The target is a CarD family transcriptional regulator from an unclassified Methylobacterium.

Target sequence: MVIPSQKHVRNSLLSRMHPDDYAAIETVLEPVTLKRKDVLIQPGQPLTHMRFIESGVASVVVGTREGRRIEVGIIGSEGASGLPLLFDVESTPHETFMQIDGEALQVDKASFRNLVEERPAFRKLMMRYAHIFQLLTAQTALSHGSYTLEERLARWLLMCHDRVSGDEFPITHEFLSVMLGVHRPGVTTTIHILEGAGTVRARRSHIEIVNRDKLKLIAGESYGIPEAEYRRLIAEDAAEG

Starting minibinder sequence: MSAESRRLLEEMQRRAAAFAERSRDNPDGEEVDAFGDALYDEYGDDPENRDLVVEVLVPLEQTLEAYAAAN

Here is the predicted structure of the unmutated complex.
Amino acid sequence: MVIPSQKHVRNSLLSRMHPDDYAAIETVLEPVTLKRKDVLIQPGQPLTHMRFIESGVASVVVGTREGRRIEVGIIGSEGASGLPLLFDVESTPHETFMQIDGEALQVDKASFRNLVEERPAFRKLMMRYAHIFQLLTAQTALSHGSYTLEERLARWLLMCHDRVSGDEFPITHEFLSVMLGVHRPGVTTTIHILEGAGTVRARRSHIEIVNRDKLKLIAGESYGIPEAEYRRLIAEDAAEG
Amino acid sequence: MSAESRRLLEEMQRRAAAFAERSRDNPDGEEVDAFGDALYDEYGDDPENRDLVVEVLVPLEQTLEAYAAAN
């Protein structure tokens, strides 16, 4: 793998940063291939890299000692894994692992911290992304407390759709059961309801988004706020500068 | 329900029962998903048959959860 020019990089943070900042980070980026179930951040272990996702999807999860786990964040090519490095901490209690195979451009901890210290526009971009990630986490918390399983599943599928190419992606009912914190029969029934509404076509290990607009209607208010803030603060800022 | 649909449902139920018995001592969610994919591949082109696949898979998942709890 070769480090792309800024206009060909697939990661949105890298593509939208100031060109001088890209020139600087380009010298310390390393390409990496990431496989499904690869652990990017292990709870309590020293953080080593910031990873700007080029393709694939990473999940941030929290769990109990008894093994119950819930997803609290999702990362695709719009973002990066390793945000605690921005806050001058050495570890995190959260786990990050790859949900869908992909590629990333990574930078080591020391180089990342130097860039943040020396480059105000880069620091501002990363701080804005960290803010949006926190909004995403807050919306997930609201969804678990206030929305039905159908709304939550629709929201999750939309978030994955935002982060993959095309309309199909691998996902299993086993994984959905874990991520949504519900038993498998509930996931199976809910997927069937969404399919009957004409929004998805599903198998047990793969799903296709058939009608995104209708899926958004099902998700309702559970989906949209962090996504709009990302567009406002990162992606658009203005009429496409 | 047509006689053909009843025949297909009974066939799928037999396969699910056999799968459940093989999995009794060590239920595995990824194997359940692979089993479900096989049913969708074999029967799922017809929308009516997709309903039948779900009618088979939901009780299967309940049975395997009960087995896992007993282990």

All structures and effects described here come from computational prediction, and none has been measured.

## Variant 1: D33R

The mutation D33R is predicted to destabilize the complex severely. In the starting design, Asp33 on binder helix 2 forms salt bridges with the target's Arg184 and Arg204 and hydrogen bonds to its backbone at His173 and Glu174. With arginine here, the binder cannot be placed reliably, probably because a positive side chain now faces two others. The starting design remains the template.

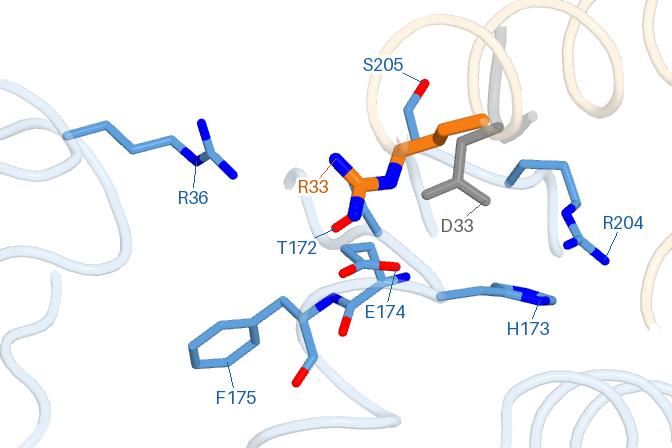
D33R, overlaid on the earlier pose near target His173, Glu174 and Arg204, with the old side chain in gray, the new one in orange and target residues in blue. Only one of the repeated predictions is pictured each time, with dashes for its possible hydrogen bonds; only those that persist from model to model count as bonds in the text.

## Variant 2: E30D and D51N

With E30D and D51N together, computed binding goes up. On binder helix 2, Glu30 forms a salt bridge with target Lys37, which the shorter Asp30 hardly reaches. On helix 3, Asp51 hydrogen bonds to target His192, whereas the neutral Asn51 rests against it. Farther along that helix, Glu65 gains a hydrogen bond to target His183.

The local contacts look poorer and do not explain the gain, and neither mutation can be credited alone. Both are carried into the new template.

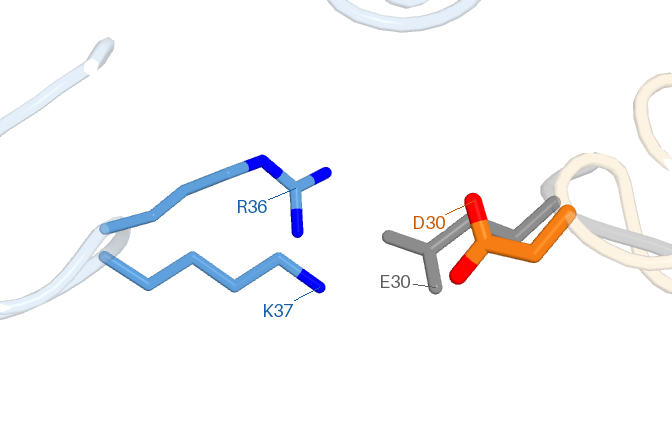
E30D beside target Arg36 and Lys37.

## Variant 3: L57Q

The L57Q variant is expected to be a much weaker binder. Leu57, on binder helix 3, lies against target Arg204. Glutamine keeps that contact and adds a hydrogen bond, but binder Asp37 loses its interactions with target Arg203, among other shifts. A partly buried amide must shed water, and the new bond may not repay that cost. The template keeps leucine.

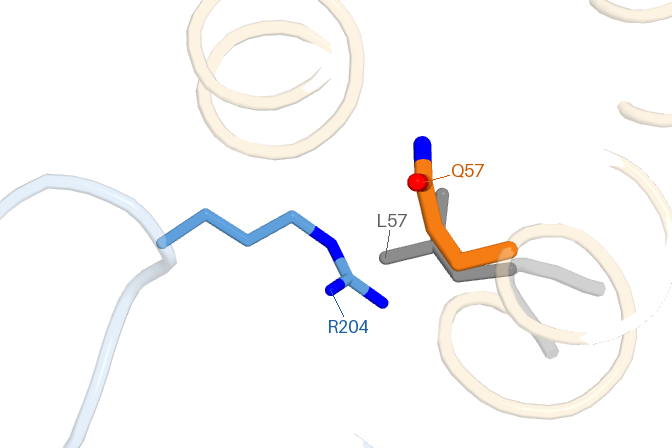
L57Q next to target Arg204.

## Variant 4: E65D

Computed binding goes down with E65D. From binder helix 3, Glu65 hydrogen bonds to the target's His183 and Arg184 backbone, and fits against its His183 and Pro185. Aspartate has the same charge but is one methylene shorter, and only grazes these two rings. Reach therefore seems to matter here, and Glu65 stays.

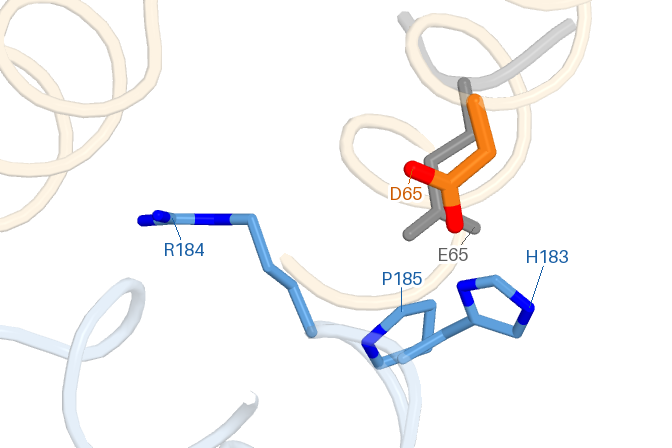
E65D with target His183, Arg184 and Pro185.

## Variant 5: D33K and V58L

Combining D33K with V58L is predicted to destabilize the complex greatly. In the template, Asp33 pairs with target Arg184 and Arg204, while Val58 on helix 3 touches target Thr188. The variant has no dependable binding geometry from which to read new contacts. Charge reversal is the likely cause, given D33R, but the effect of the larger leucine cannot be separated out. Neither mutation is kept.

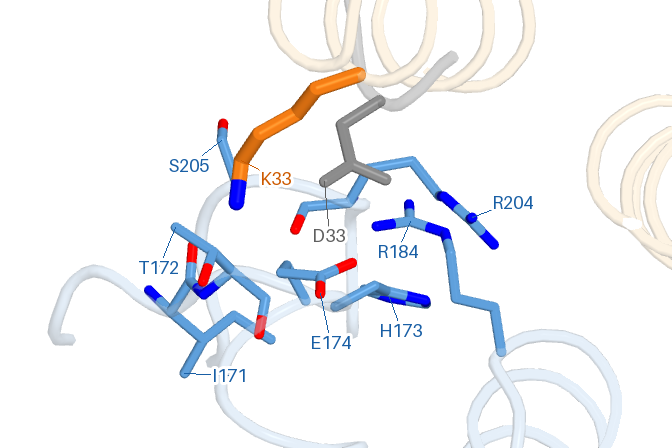
D33K, superimposed on the earlier pose, among target His173, Arg184 and Arg204.

## Variant 6: D33Y and E61N

When D33Y and E61N are made together, computed binding falls sharply. Glu61 on binder helix 3 forms salt bridges with the same target arginines as Asp33, Arg184 and Arg204, and hydrogen bonds to target Thr188. Tyrosine and asparagine are both neutral, and the modelled position of the binder becomes uncertain. The arginines are presumably left short of countercharge, although each mutation's share is unknown. The template retains both acids.

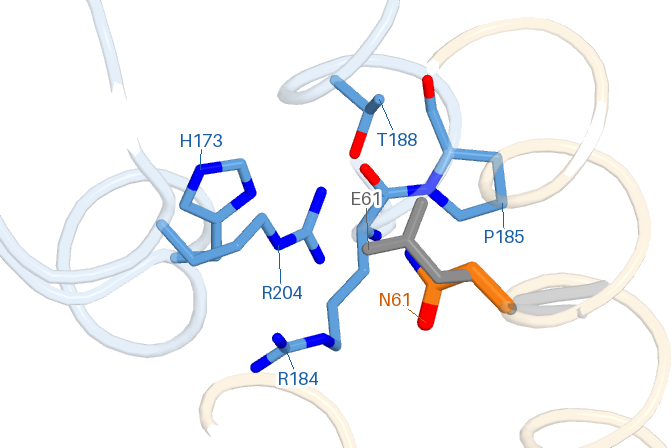
E61N, laid over the earlier pose, with target Arg184, Pro185, Thr188 and Arg204.

## Variant 7: E65S

E65S is expected to give a weaker binder. Serine makes no lasting contact with the target, so the hold of binder Glu65 on target His183, Arg184 and Pro185 is lost. A short neutral side chain thus fares like the short acidic one, supporting the inference that this position needs the length of glutamate. The template is unchanged.

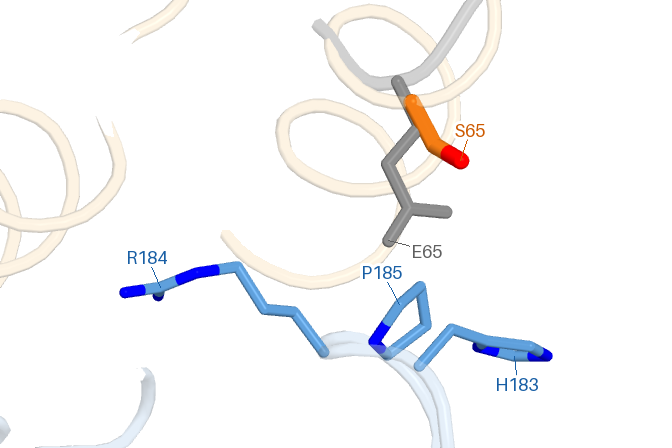
E65S opposite target His183, Arg184 and Pro185.

## Variant 8: P47D

P47D is predicted to stabilize the complex. Pro47, at the start of binder helix 3, has no persistent target contact, whereas Asp47 forms a salt bridge with target Arg201. Binder Asp45, in the preceding loop, also gains a backbone hydrogen bond to that arginine, while binder Asp37 loses its salt bridge to target Arg203.

The benefit plausibly comes from supplying another target arginine with an acidic partner. Aspartate also generally suits the first turn of a helix. P47D joins E30D and D51N in the template.

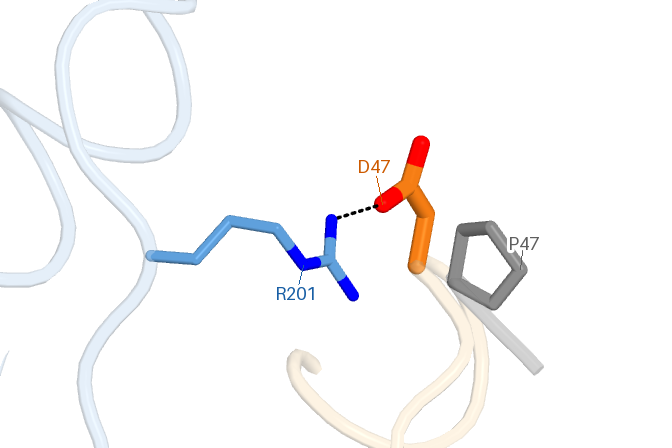
P47D and target Arg201.

## Variant 9: R50Y

R50Y brings a large drop in computed binding. Arg50, on binder helix 3, forms a salt bridge with target Glu195 and a hydrogen bond to the backbone of target Ala202. It also lies close to the like charges of target Arg201 and Arg203. Tyrosine would relieve that repulsion, yet no trustworthy arrangement of the complex emerges. The polar contacts of Arg50 appear to outweigh the cost of its neighbors, and it is retained.

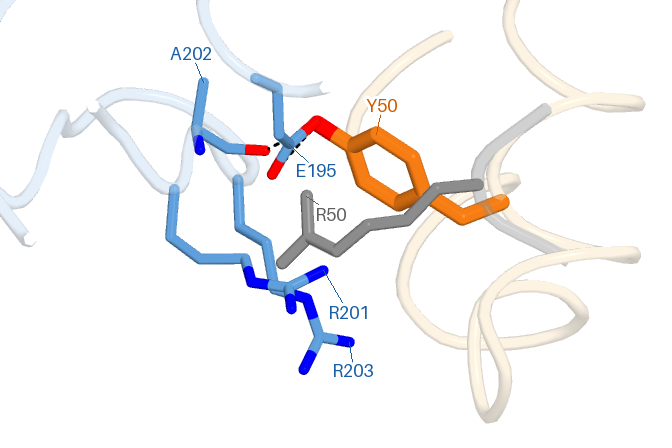
R50Y near target Glu195, Arg201, Ala202 and Arg203.

## Variant 10: V58R

A far weaker binder is expected from V58R. Binder Val58 sits against target Thr188, while arginine instead touches target Pro185 and hydrogen bonds to target Thr189. The backbone hydrogen bond between binder Asp45 and target Arg201 also disappears. A compact nonpolar contact seems to suit this site better than a long cation near an already basic surface. Valine stays in the template.

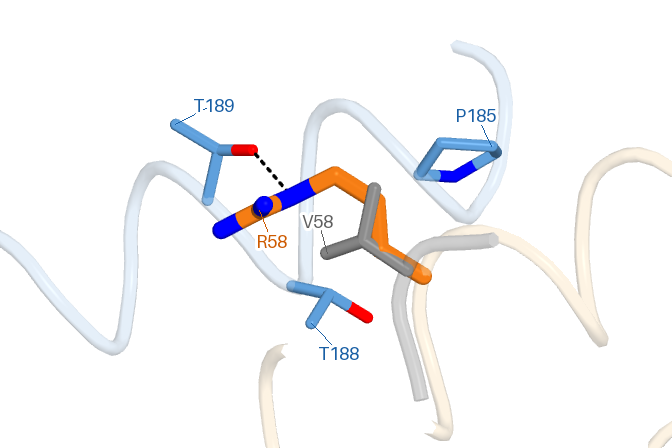
V58R with target Pro185, Thr188 and Thr189.

## Variant 11: G29K and D47E

The pair G29K and D47E is predicted to destabilize the complex markedly. Gly29, on binder helix 2, makes a backbone hydrogen bond to target Arg184, which Lys29 exchanges for a salt bridge with target Glu174. Binder Glu47 preserves the salt bridge to target Arg201, although binder Asp45 loses its bond there.

In the center of the interface, binder Glu61 loses its salt bridge to target Arg184, and binder Leu57 parts from target Arg204. Lysine may be disturbing this network, but D47E could also contribute. Both mutations are discarded.

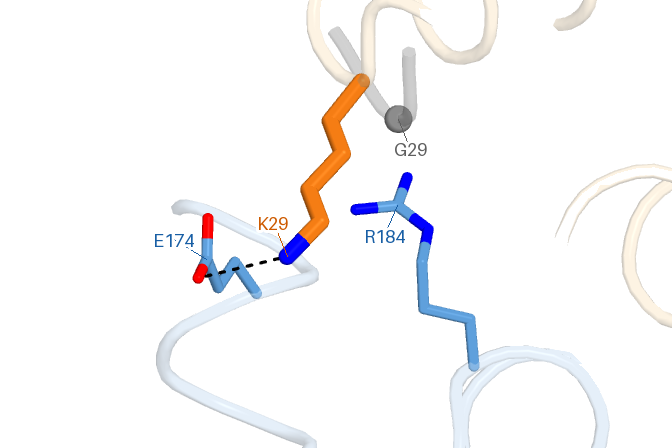
G29K alongside target Glu174 and Arg184.

## Variant 12: G29D

G29D lowers computed binding. In place of glycine's backbone hydrogen bond, binder Asp29 forms a salt bridge with target Arg184, but it also presses against the like-charged target Glu174. Repulsion and added bulk probably cost more than the new ion pair returns, so the template keeps Gly29.

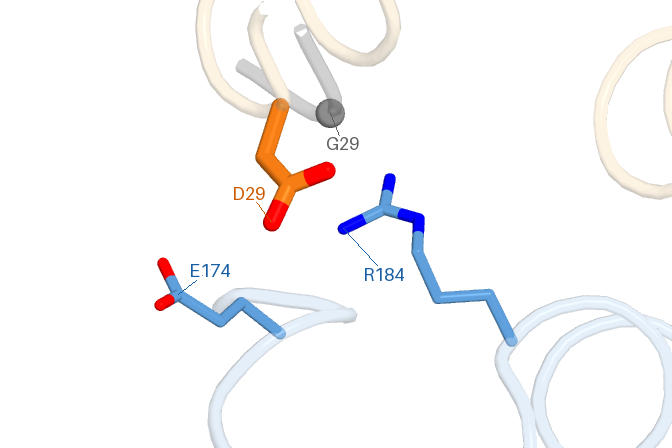
G29D with target Glu174 and Arg184.

## Variant 13: D37E

With D37E, the design is expected to be a much weaker binder. Asp37, on binder helix 2, hydrogen bonds to the target backbone at Arg204 and Ser205 and to the serine's side chain. Glutamate keeps the bonds to target Ser205 but loses both the bond and the packing at target Arg204. Backbone groups have little freedom to follow a displaced carboxylate, which may explain the sensitivity to one extra methylene. Asp37 remains.

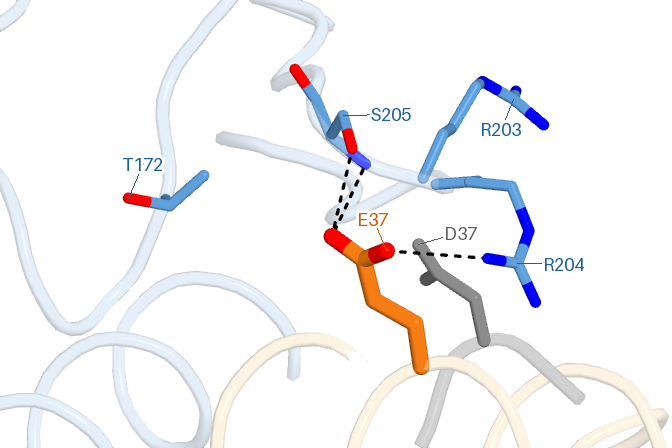
D37E by target Arg203, Arg204 and Ser205.

## Variant 14: G29E and N51V

G29E together with N51V is predicted to destabilize the complex. Like aspartate before it, binder Glu29 trades the backbone hydrogen bond for a salt bridge with target Arg184 and approaches the acidic target Glu174. Binder Asn51 hydrogen bonds to target His192 in the current template, whereas valine can only lean on the ring. Either change could account for the loss, and neither is adopted.

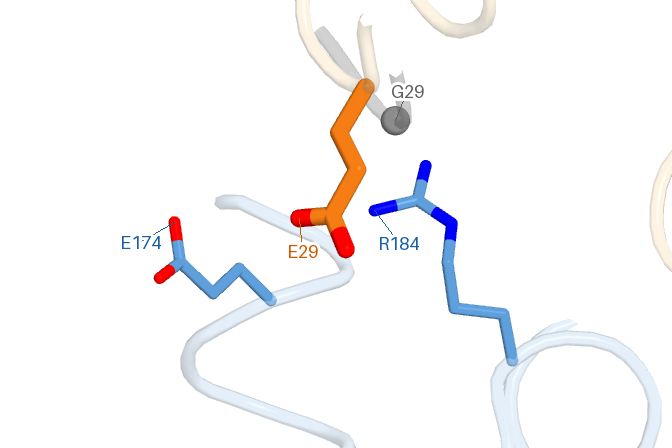
G29E near target Glu174 and Arg184.

## Variant 15: G29D and D37E

Computed binding goes down when G29D and D37E are combined, though less steeply than with D37E alone. Binder Asp29 again pairs with target Arg184. This time binder Glu37 reaches the target backbone at both Arg204 and Ser205 and adds a salt bridge to target Arg203, but misses the serine's side chain. Binder Asp33 also loses its packing against target Arg204.

The preserved backbone bonds may soften the penalty, which suggests that the effects of the two mutations are not simply additive. The template stands.

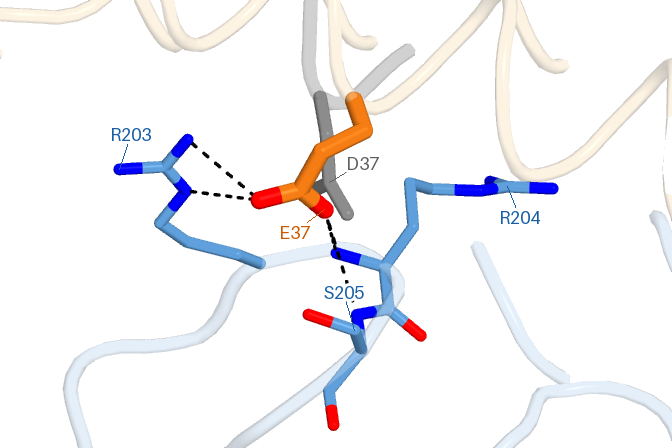
D37E in the double variant, with target Arg203, Arg204 and Ser205.

## The resulting design

The best design carries E30D, P47D and D51N, and is expected to be a much stronger binder than the starting one.

Final sequence: MSAESRRLLEEMQRRAAAFAERSRDNPDGDEVDAFGDALYDEYGDDDENRNLVVEVLVPLEQTLEAYAAAN

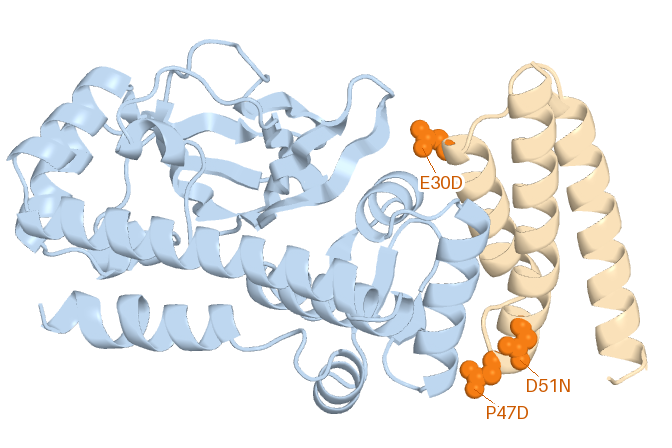
The whole final complex, with the target in pale blue, the binder in pale orange and the side chains changed by E30D, P47D and D51N as orange spheres.

## What the target asks of a binder

The predictions favor precisely placed acids facing the target's arginine-rich surface. At the center, binder Asp33 and Glu61 share target Arg184 and Arg204. Binder Asp41 and Asp45 meet target Arg203, and binder Asp47 extends the pattern to target Arg201. Length matters along with charge: the binder does best with a short aspartate at position 37 and a longer glutamate at 65, each bonded to the target backbone.

Around these acids, the favored binder residues are glycine at 29, nonpolar Leu57 and Val58, and Arg50 opposite target Glu195. Binder Asp30 and Asn51 are supported only as a pair.

The predictions argue against positive charge at binder positions 33 and 58, charged side chains at 29, and removing the two central acids together. They also caution against judging a mutation by a new hydrogen bond or salt bridge, since L57Q, V58R and G29D each gain one while computed binding goes down.